# Shaping a minibinder for a Roadblock/LC7 protein

The target is a Roadblock/LC7 domain-containing protein from a Polyangiaceae bacterium. Its binding site combines the start of the chain, neighbouring strand residues and one face of a helix.

Target sequence: MPQIRFFMDDAVCISLWRNVVVTDTAGLLDVNHMKTFEKAFRTVLLTHKEAVGLALLRPGTPVSSSEARAESARFIKDLGPSLVRVAMVIEDKGILATMMRSVIRGLNVVMRNSTLIILANQTEAIRSLLPNIGNVTDPAAAEKEFAQALAEMRAGFRPGAQSTGPNPPAAGG

The starting 77-residue minibinder: MKYTYEEVASKAAKELRKYPDASPEETNEIFERVARKYYPDASDKDLKYIKLMVLAQLMREGPPSKELLKNLANGLD

The two are predicted to dock like this:
């Protein structure tokens, strides 16, 4: 099944693939972004018992606002066992990555769960989610299909091509 | 092909919002009528994909009728 673009602006692209919500983040996330993430998960849950997430954080992505982090904690707790896991890949290599890991681990402490997990790269993140993407009869084929869907999503998201500021897309898709 | 999948889904979503109390049968009839109007040669797989895009658009754009979402989702086995 091909991916469906759920939302895109200058900060983030959100796509749906099977029971996976994929986010590709390049800018500052605010409370409205987190509400949009929740809507994406609840859309997946209309047709699946459980949802998972794959969150890619591009180099230079700032730490989200404290209000956005609180909103993410709220909706993750509210979804409870329906949201099994969010695999996160921090693509920054410097001090910002260290700060982001601390923030993510702090969110898990506040939520009293381990829903957010940090993986070294995209391939490891995809593999970590394979047990949760439904009744997979051929894991190697599913991995390739997932990687292809992700490549298509990422090719369509080019933040910073214009340096004039954020400009949300005119239409979804 | 005159319209993209996204454009067909948008047209179907707009029509479905006019009938928030439609029965499951009426919901599916409305969806198929609009999808076929703008994409007459759509395969069953194309219709399923458009229906998923309709669900995504309805969820993204605001709190739709819970009945509409349930009726449309039930057609996606």
């Amino acid at each position: 099944m091909p991916q469906i673009r759920f939302f895109m602006d200058d900060a983030v692209c959100i796509s749906l693939w099977r029971n996976v919500v994929v986010t590709d983040t390049a800018g500052l996330l605010d409370v409205n972004h987190m509400k949009t993430f929740e809507k994406a998960f609840r859309t997946v849950l209309l047709t699946h018992k459980e949802a998972v997430g794959l969150a890619l954080l591009r180099p230079g992505t700032p730490v989200s606002s404290s209000e956005a982090r609180a909103e993410s904690a709220r909706f993750i707790k509210d979804l409870g066992p329906s949201l099994v896991r969010v695999a996160m890949v921090i693509e920054d290599k410097g001090i910002l990555a260290t700060m982001m890991r601390s923030v993510i681990r702090g969110l898990n402490v506040v939520m009293r769960n381990s829903t957010l997990i940090i993986l070294a790269n995209q391939t490891e993140a995809i593999r970590s989610l394979l047990p949760n993407i439904g009744n997979v009869t051929d894991p190697a084929a599913a991995e390739k299909e997932f990687a292809q869907a992700l490549a298509e999503m990422r090719a369509g998201f080019r933040p910073g091509a214009q340096s004039t500021g954020p400009n949300p897309p005119a239409a979804g898709g | 092909m005159k319209y993209t999948y996204e454009e067909v889904a948008s047209k179907a979503a707009k029509e479905l919002r006019k009938y928030p109390d439609a029965s499951p049968e009426e919901t599916n009839e409305i969806f198929e009528r609009v999808a076929r109007k703008y994409y007459p040669d759509a395969s069953d797989k194309d219709l399923k994909y458009i229906k998923l895009m309709v669900l995504a658009q309805l969820m993204r754009e605001g709190p739709p009728s819970k009945e509409l979402l349930k009726n449309l989702a039930n057609g996606l086995d």

All structures and binding changes here are computed, not measured, and reflect how a structure prediction model rates each variant's interface.

At the outset, the binder's third helix runs from target Met1, past Ile4 and Phe6, to Arg42, Thr43 and Leu46 on the target helix. The binder's fourth helix and tail meet target Leu46 and Thr47. Every mutation is in the binder, and each variant is made from and compared with the best design so far, called the reference.

## Along the target's first strand

Can a variant with histidine in place of Met53 and serine in place of Asp77 out-bind the starting design? Yes, it is predicted to, and it becomes the reference. His53 rests against target Ile4 as methionine did, while Ser77 reaches target Thr47, where aspartate had no lasting contact. Binder Tyr49 also shifts toward target Met1, giving up Ile4 and a hydrogen bond to the Gln3 backbone. Neither mutation can be credited alone.

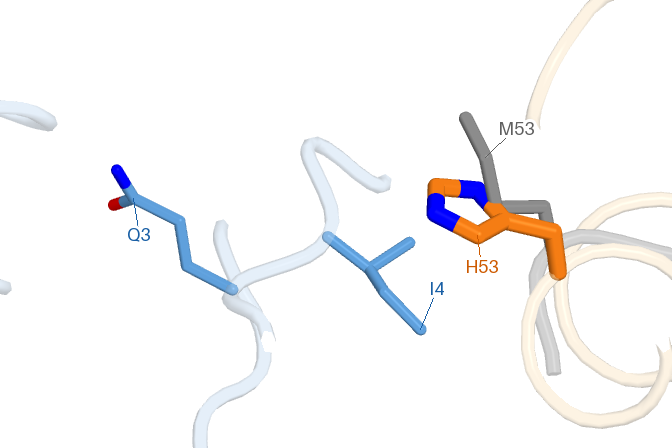
Histidine in place of Met53 near target Gln3 and Ile4, with the old side chain gray, the new one orange and target residues blue. Dashes in these pictures mark polar contacts in a single prediction; the description keeps to bonds found in a majority of the models.

What happens to binding with alanine in place of Lys48? It likely goes down. Lysine only grazes target Met1, and alanine loses even that, so a light touch at the edge may still be useful.

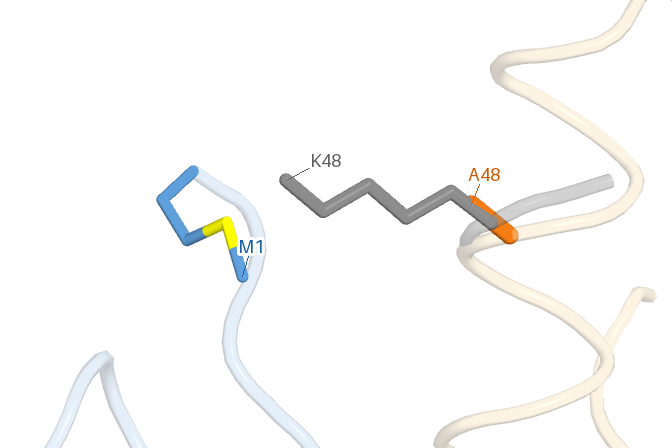
Alanine in place of Lys48, beside target Met1.

If a variant with glutamine in place of Arg60 were built, would it beat the reference? Probably not; it is predicted to fall far short. Like arginine, glutamine lies against target Phe6 and hydrogen-bonds to its backbone. The variant even adds contacts, including a hydrogen bond from the Gln60 backbone to target Lys39, so the contacts do not explain the drop.

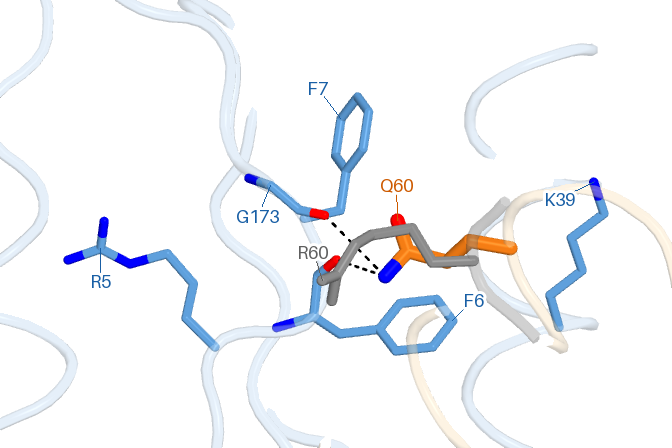
Glutamine in place of Arg60, with target Arg5, Phe6, Phe7 and Lys39.

## The flanks of the site

Does serine in place of Ala73 leave binding better or worse? Neither; predicted binding is about equal, and alanine stays. Both small side chains touch target Leu46 from the fourth helix, and the added hydroxyl brings no evident benefit.

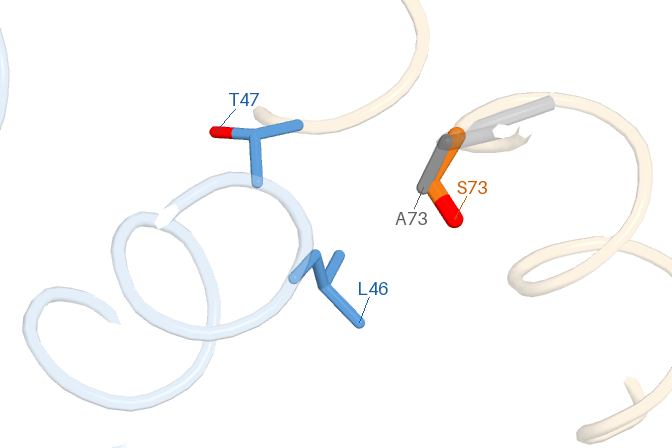
Serine in place of Ala73, near target Leu46 and Thr47.

Would tryptophan in place of Tyr49, together with aspartate in place of Leu76, make a stronger or weaker binder? Much weaker, by prediction. Tryptophan keeps tyrosine's contact with target Pro2 but loses Met1, and aspartate gives up leucine's hold on target Thr47. Either the bulkier ring or the swap of a greasy side chain for a charged one could be responsible.

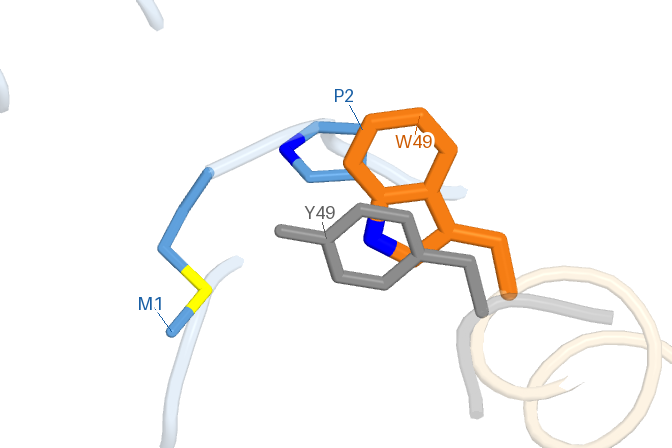
Tryptophan in place of Tyr49, beside target Met1 and Pro2.

## The binding face of the third helix

True or false: histidine in place of Arg60 loosens binding? True, according to the model. Histidine still touches target Phe6 and gains a backbone hydrogen bond to target Lys39, but loses arginine's bond to the Phe6 backbone. Since glutamine keeps that bond and fares worse still, arginine's length or positive charge may be what both replacements lack.

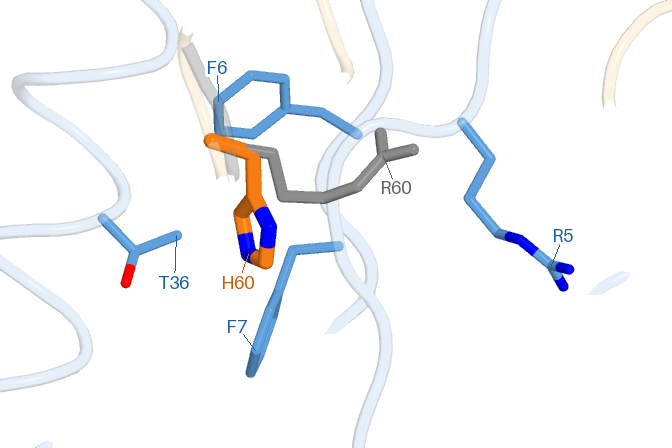
Histidine in place of Arg60, with target Arg5, Phe6, Phe7 and Thr36.

Can serine in place of Leu55, plus asparagine in place of Met59, improve on the reference? No, predicted binding falls a long way. In the reference, Leu55 touches target Leu46, while Met59 spans target Arg42, Thr43 and Leu46. The model cannot place the variant reliably, so its contacts are unknown. Two shorter, polar side chains plausibly strip the hydrophobic cover from this patch.

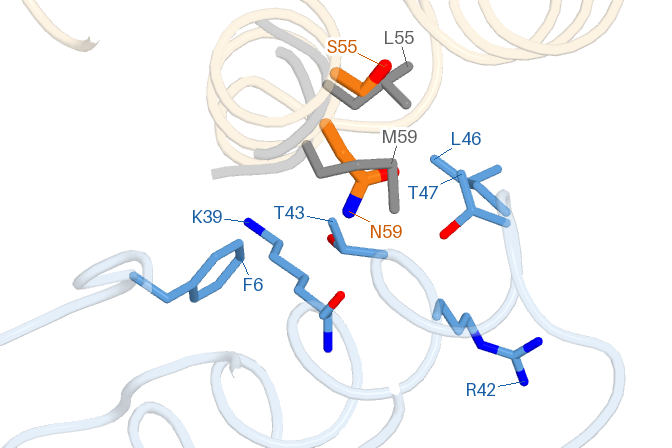
Asparagine in place of Met59 and serine in place of Leu55, laid onto the earlier design's pose near target Phe6, Arg42, Thr43 and Leu46.

How does binding respond to valine in place of Tyr49? It likely drops. Tyrosine touches both Met1 and Pro2 of the target, whereas valine reaches only Pro2. A short, branched side chain seems a poor substitute for a broad ring here.

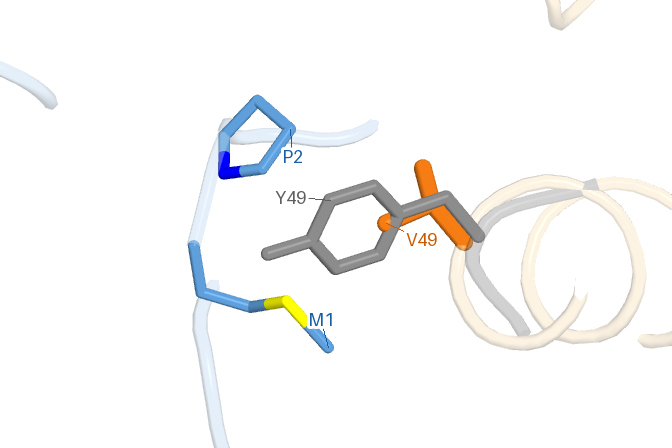
Valine in place of Tyr49, beside target Met1 and Pro2.

Assuming valine were put in place of Ala56, would the variant bind more tightly? Probably not; it is expected to fall short. Valine adds target Ile4 to alanine's contact with Phe6, but binder Leu55 comes away from target Leu46. Extra bulk may prop the helix up, gaining one contact at the expense of another.

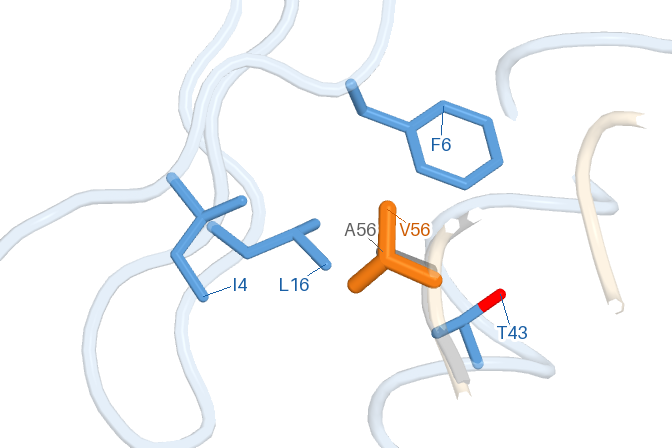
Valine in place of Ala56, among target Ile4, Phe6, Leu16 and Thr43.

## Around the contact with the target helix

Is binding better or worse with phenylalanine in place of Leu58? Better, the model predicts, and this variant becomes the reference. Neither side chain makes steady contact with the target, so the contacts offer no explanation. The larger ring might help the binder's own helices settle together.

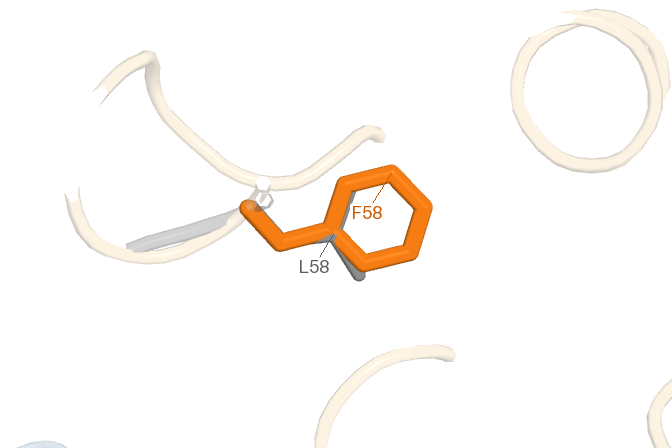
Phenylalanine in place of Leu58, with no target residue close enough to draw.

With threonine in place of Ala73, would you expect a stronger or weaker binder? The prediction is stronger, and the mutation joins the reference. Threonine meets target Leu46, just as alanine does. Because serine made no clear difference earlier, threonine's extra methyl group may be what improves the fit, although serine was tried before Phe58 was present.

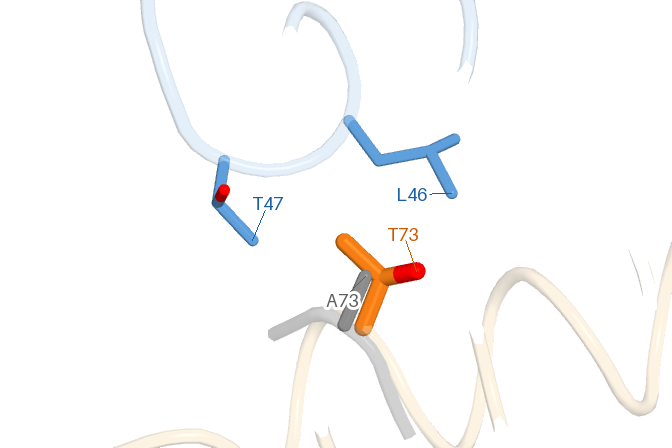
Threonine in place of Ala73, near target Leu46 and Thr47.

True or false: phenylalanine in place of Leu76 weakens binding? False; modelled binding is roughly equal, and leucine is retained. Both lean on target Thr47, suggesting that this tail position has room for a larger hydrophobic group but gains little from it.

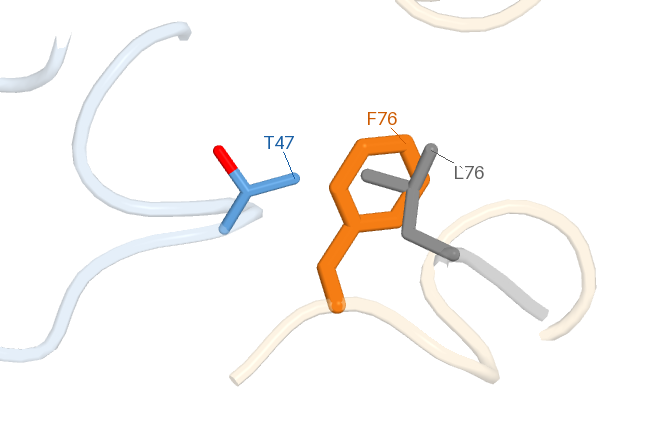
Phenylalanine in place of Leu76 beside target Thr47, with the old binder laid onto the new pose.

Can a variant with asparagine in place of Leu55 out-bind the reference? No, it is predicted to bind less well. Asparagine preserves the contact with target Leu46, but a polar amide is presumably a poorer partner for that hydrocarbon side chain than another leucine.

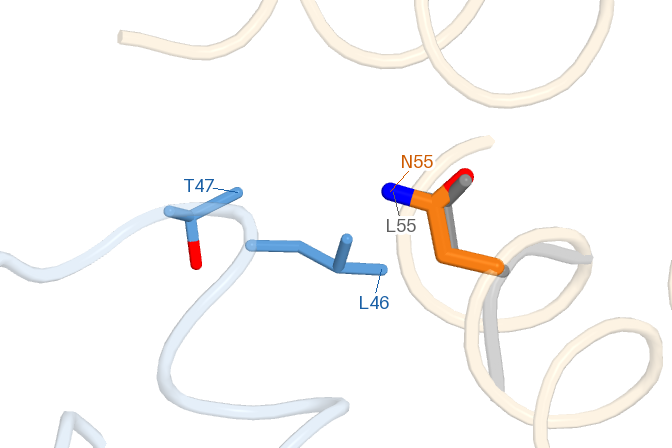
Asparagine in place of Leu55, near target Leu46 and Thr47.

## Across strand and helix

What happens with tyrosine in place of His53 and aspartate in place of Glu61? Binding likely stays put, and neither mutation is kept. Tyrosine retains target Ile4, adds Pro2 and hydrogen-bonds to the Gln3 backbone, while neither acid at binder position 61 engages the target. The new contacts may be worth little, or the two mutations may offset each other.

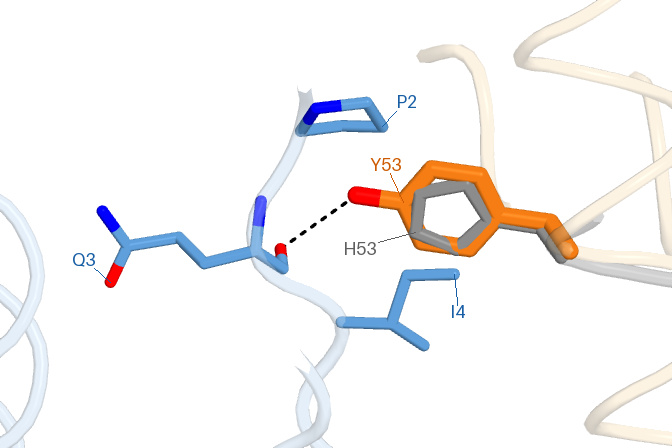
Tyrosine in place of His53, with target Pro2, Gln3 and Ile4.

Would a binder built with phenylalanine in place of Met59 beat the reference? Probably not; the predicted loss is large, and the model finds no dependable arrangement for the complex. Flexible methionine fits across target Arg42, Thr43 and Leu46, where a rigid ring may not. Being hydrophobic is apparently not enough.

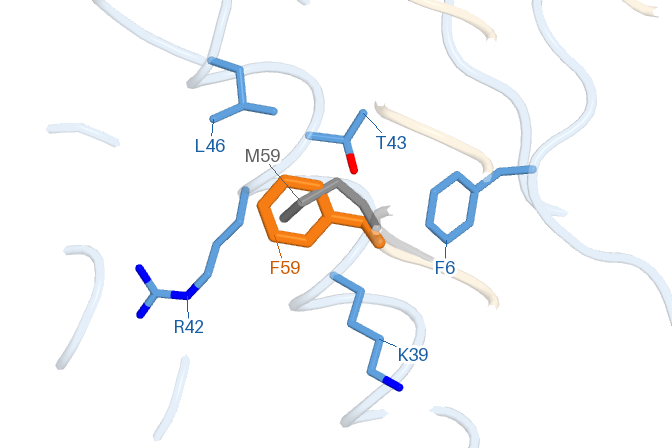
Phenylalanine in place of Met59, with target Phe6, Lys39, Arg42, Thr43 and Leu46.

Do isoleucine in place of Ala56 and phenylalanine in place of Leu69 leave binding better or worse? Far worse, in the prediction. The original residues touch target Phe6 and Leu46 respectively, but the variant's placement is too uncertain to read contacts from. Crowding at position 56 would fit the valine result, though Phe69 may contribute too.

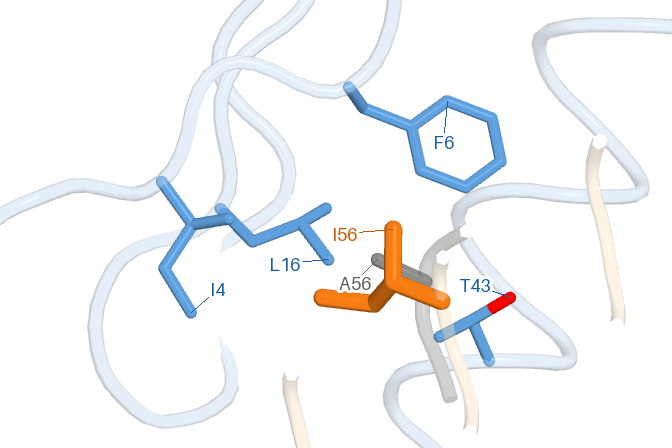
Isoleucine in place of Ala56, among target Ile4, Phe6, Leu16 and Thr43.

Would you call a binder with methionine in place of Tyr49 stronger or weaker? Weaker, as modelled. Methionine keeps target Pro2 and picks up Ile4 but loses Met1. Tryptophan and valine lose that contact too, which suggests that tyrosine's value lies in covering Met1 and Pro2 together.

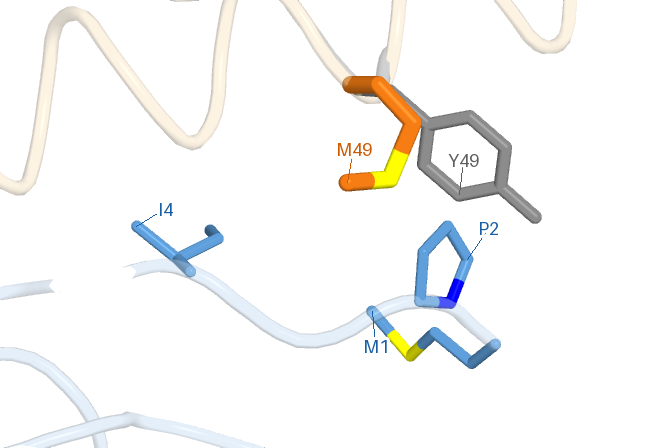
Methionine in place of Tyr49, beside target Met1, Pro2 and Ile4.

## The whole interface

The best design overall carries histidine in place of Met53, phenylalanine in place of Leu58, threonine in place of Ala73 and serine in place of Asp77. It is predicted to bind far better than the starting design, and its interface is modelled with confidence.

Final sequence: MKYTYEEVASKAAKELRKYPDASPEETNEIFERVARKYYPDASDKDLKYIKLHVLAQFMREGPPSKELLKNLTNGLS

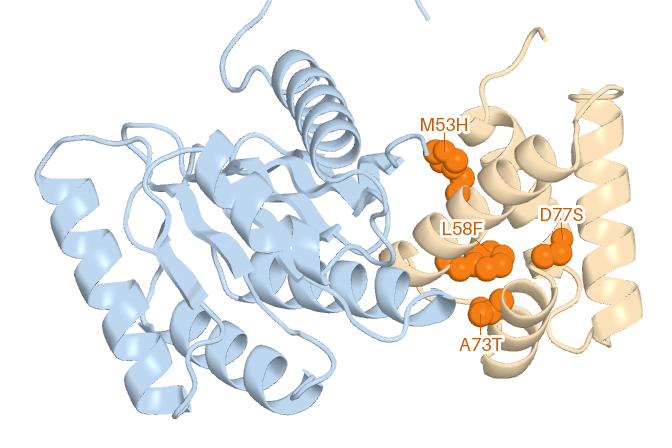
The final complex, with the target pale blue, the binder pale orange and side chains that differ from the start as orange spheres.

## What this target wants from a binder

The predictions favor a third helix that bridges the target's strand and helix. Toward the strand, that means tyrosine at binder position 49 over target Met1 and Pro2, a small alanine at 56 against target Phe6, and arginine at 60 reaching the Phe6 backbone. Lysine is preferred to alanine at 48, while histidine or tyrosine at 53 can cover target Ile4, though neither is tested alone.

Toward the target helix, the predictions favor flexible methionine at binder position 59, with leucine at 55 and threonine at 73 joining Leu69 around target Leu46. Either leucine or phenylalanine serves at 76 against target Thr47. Away from the interface, phenylalanine is preferred at 58.

They argue against added bulk at 56, a phenylalanine ring at 59, short polar replacements for the hydrophobic residues facing the target helix, and trading away Tyr49 or Arg60. Extra contacts alone do not reliably improve predicted binding; the size, flexibility and polarity of each side chain appear to matter more.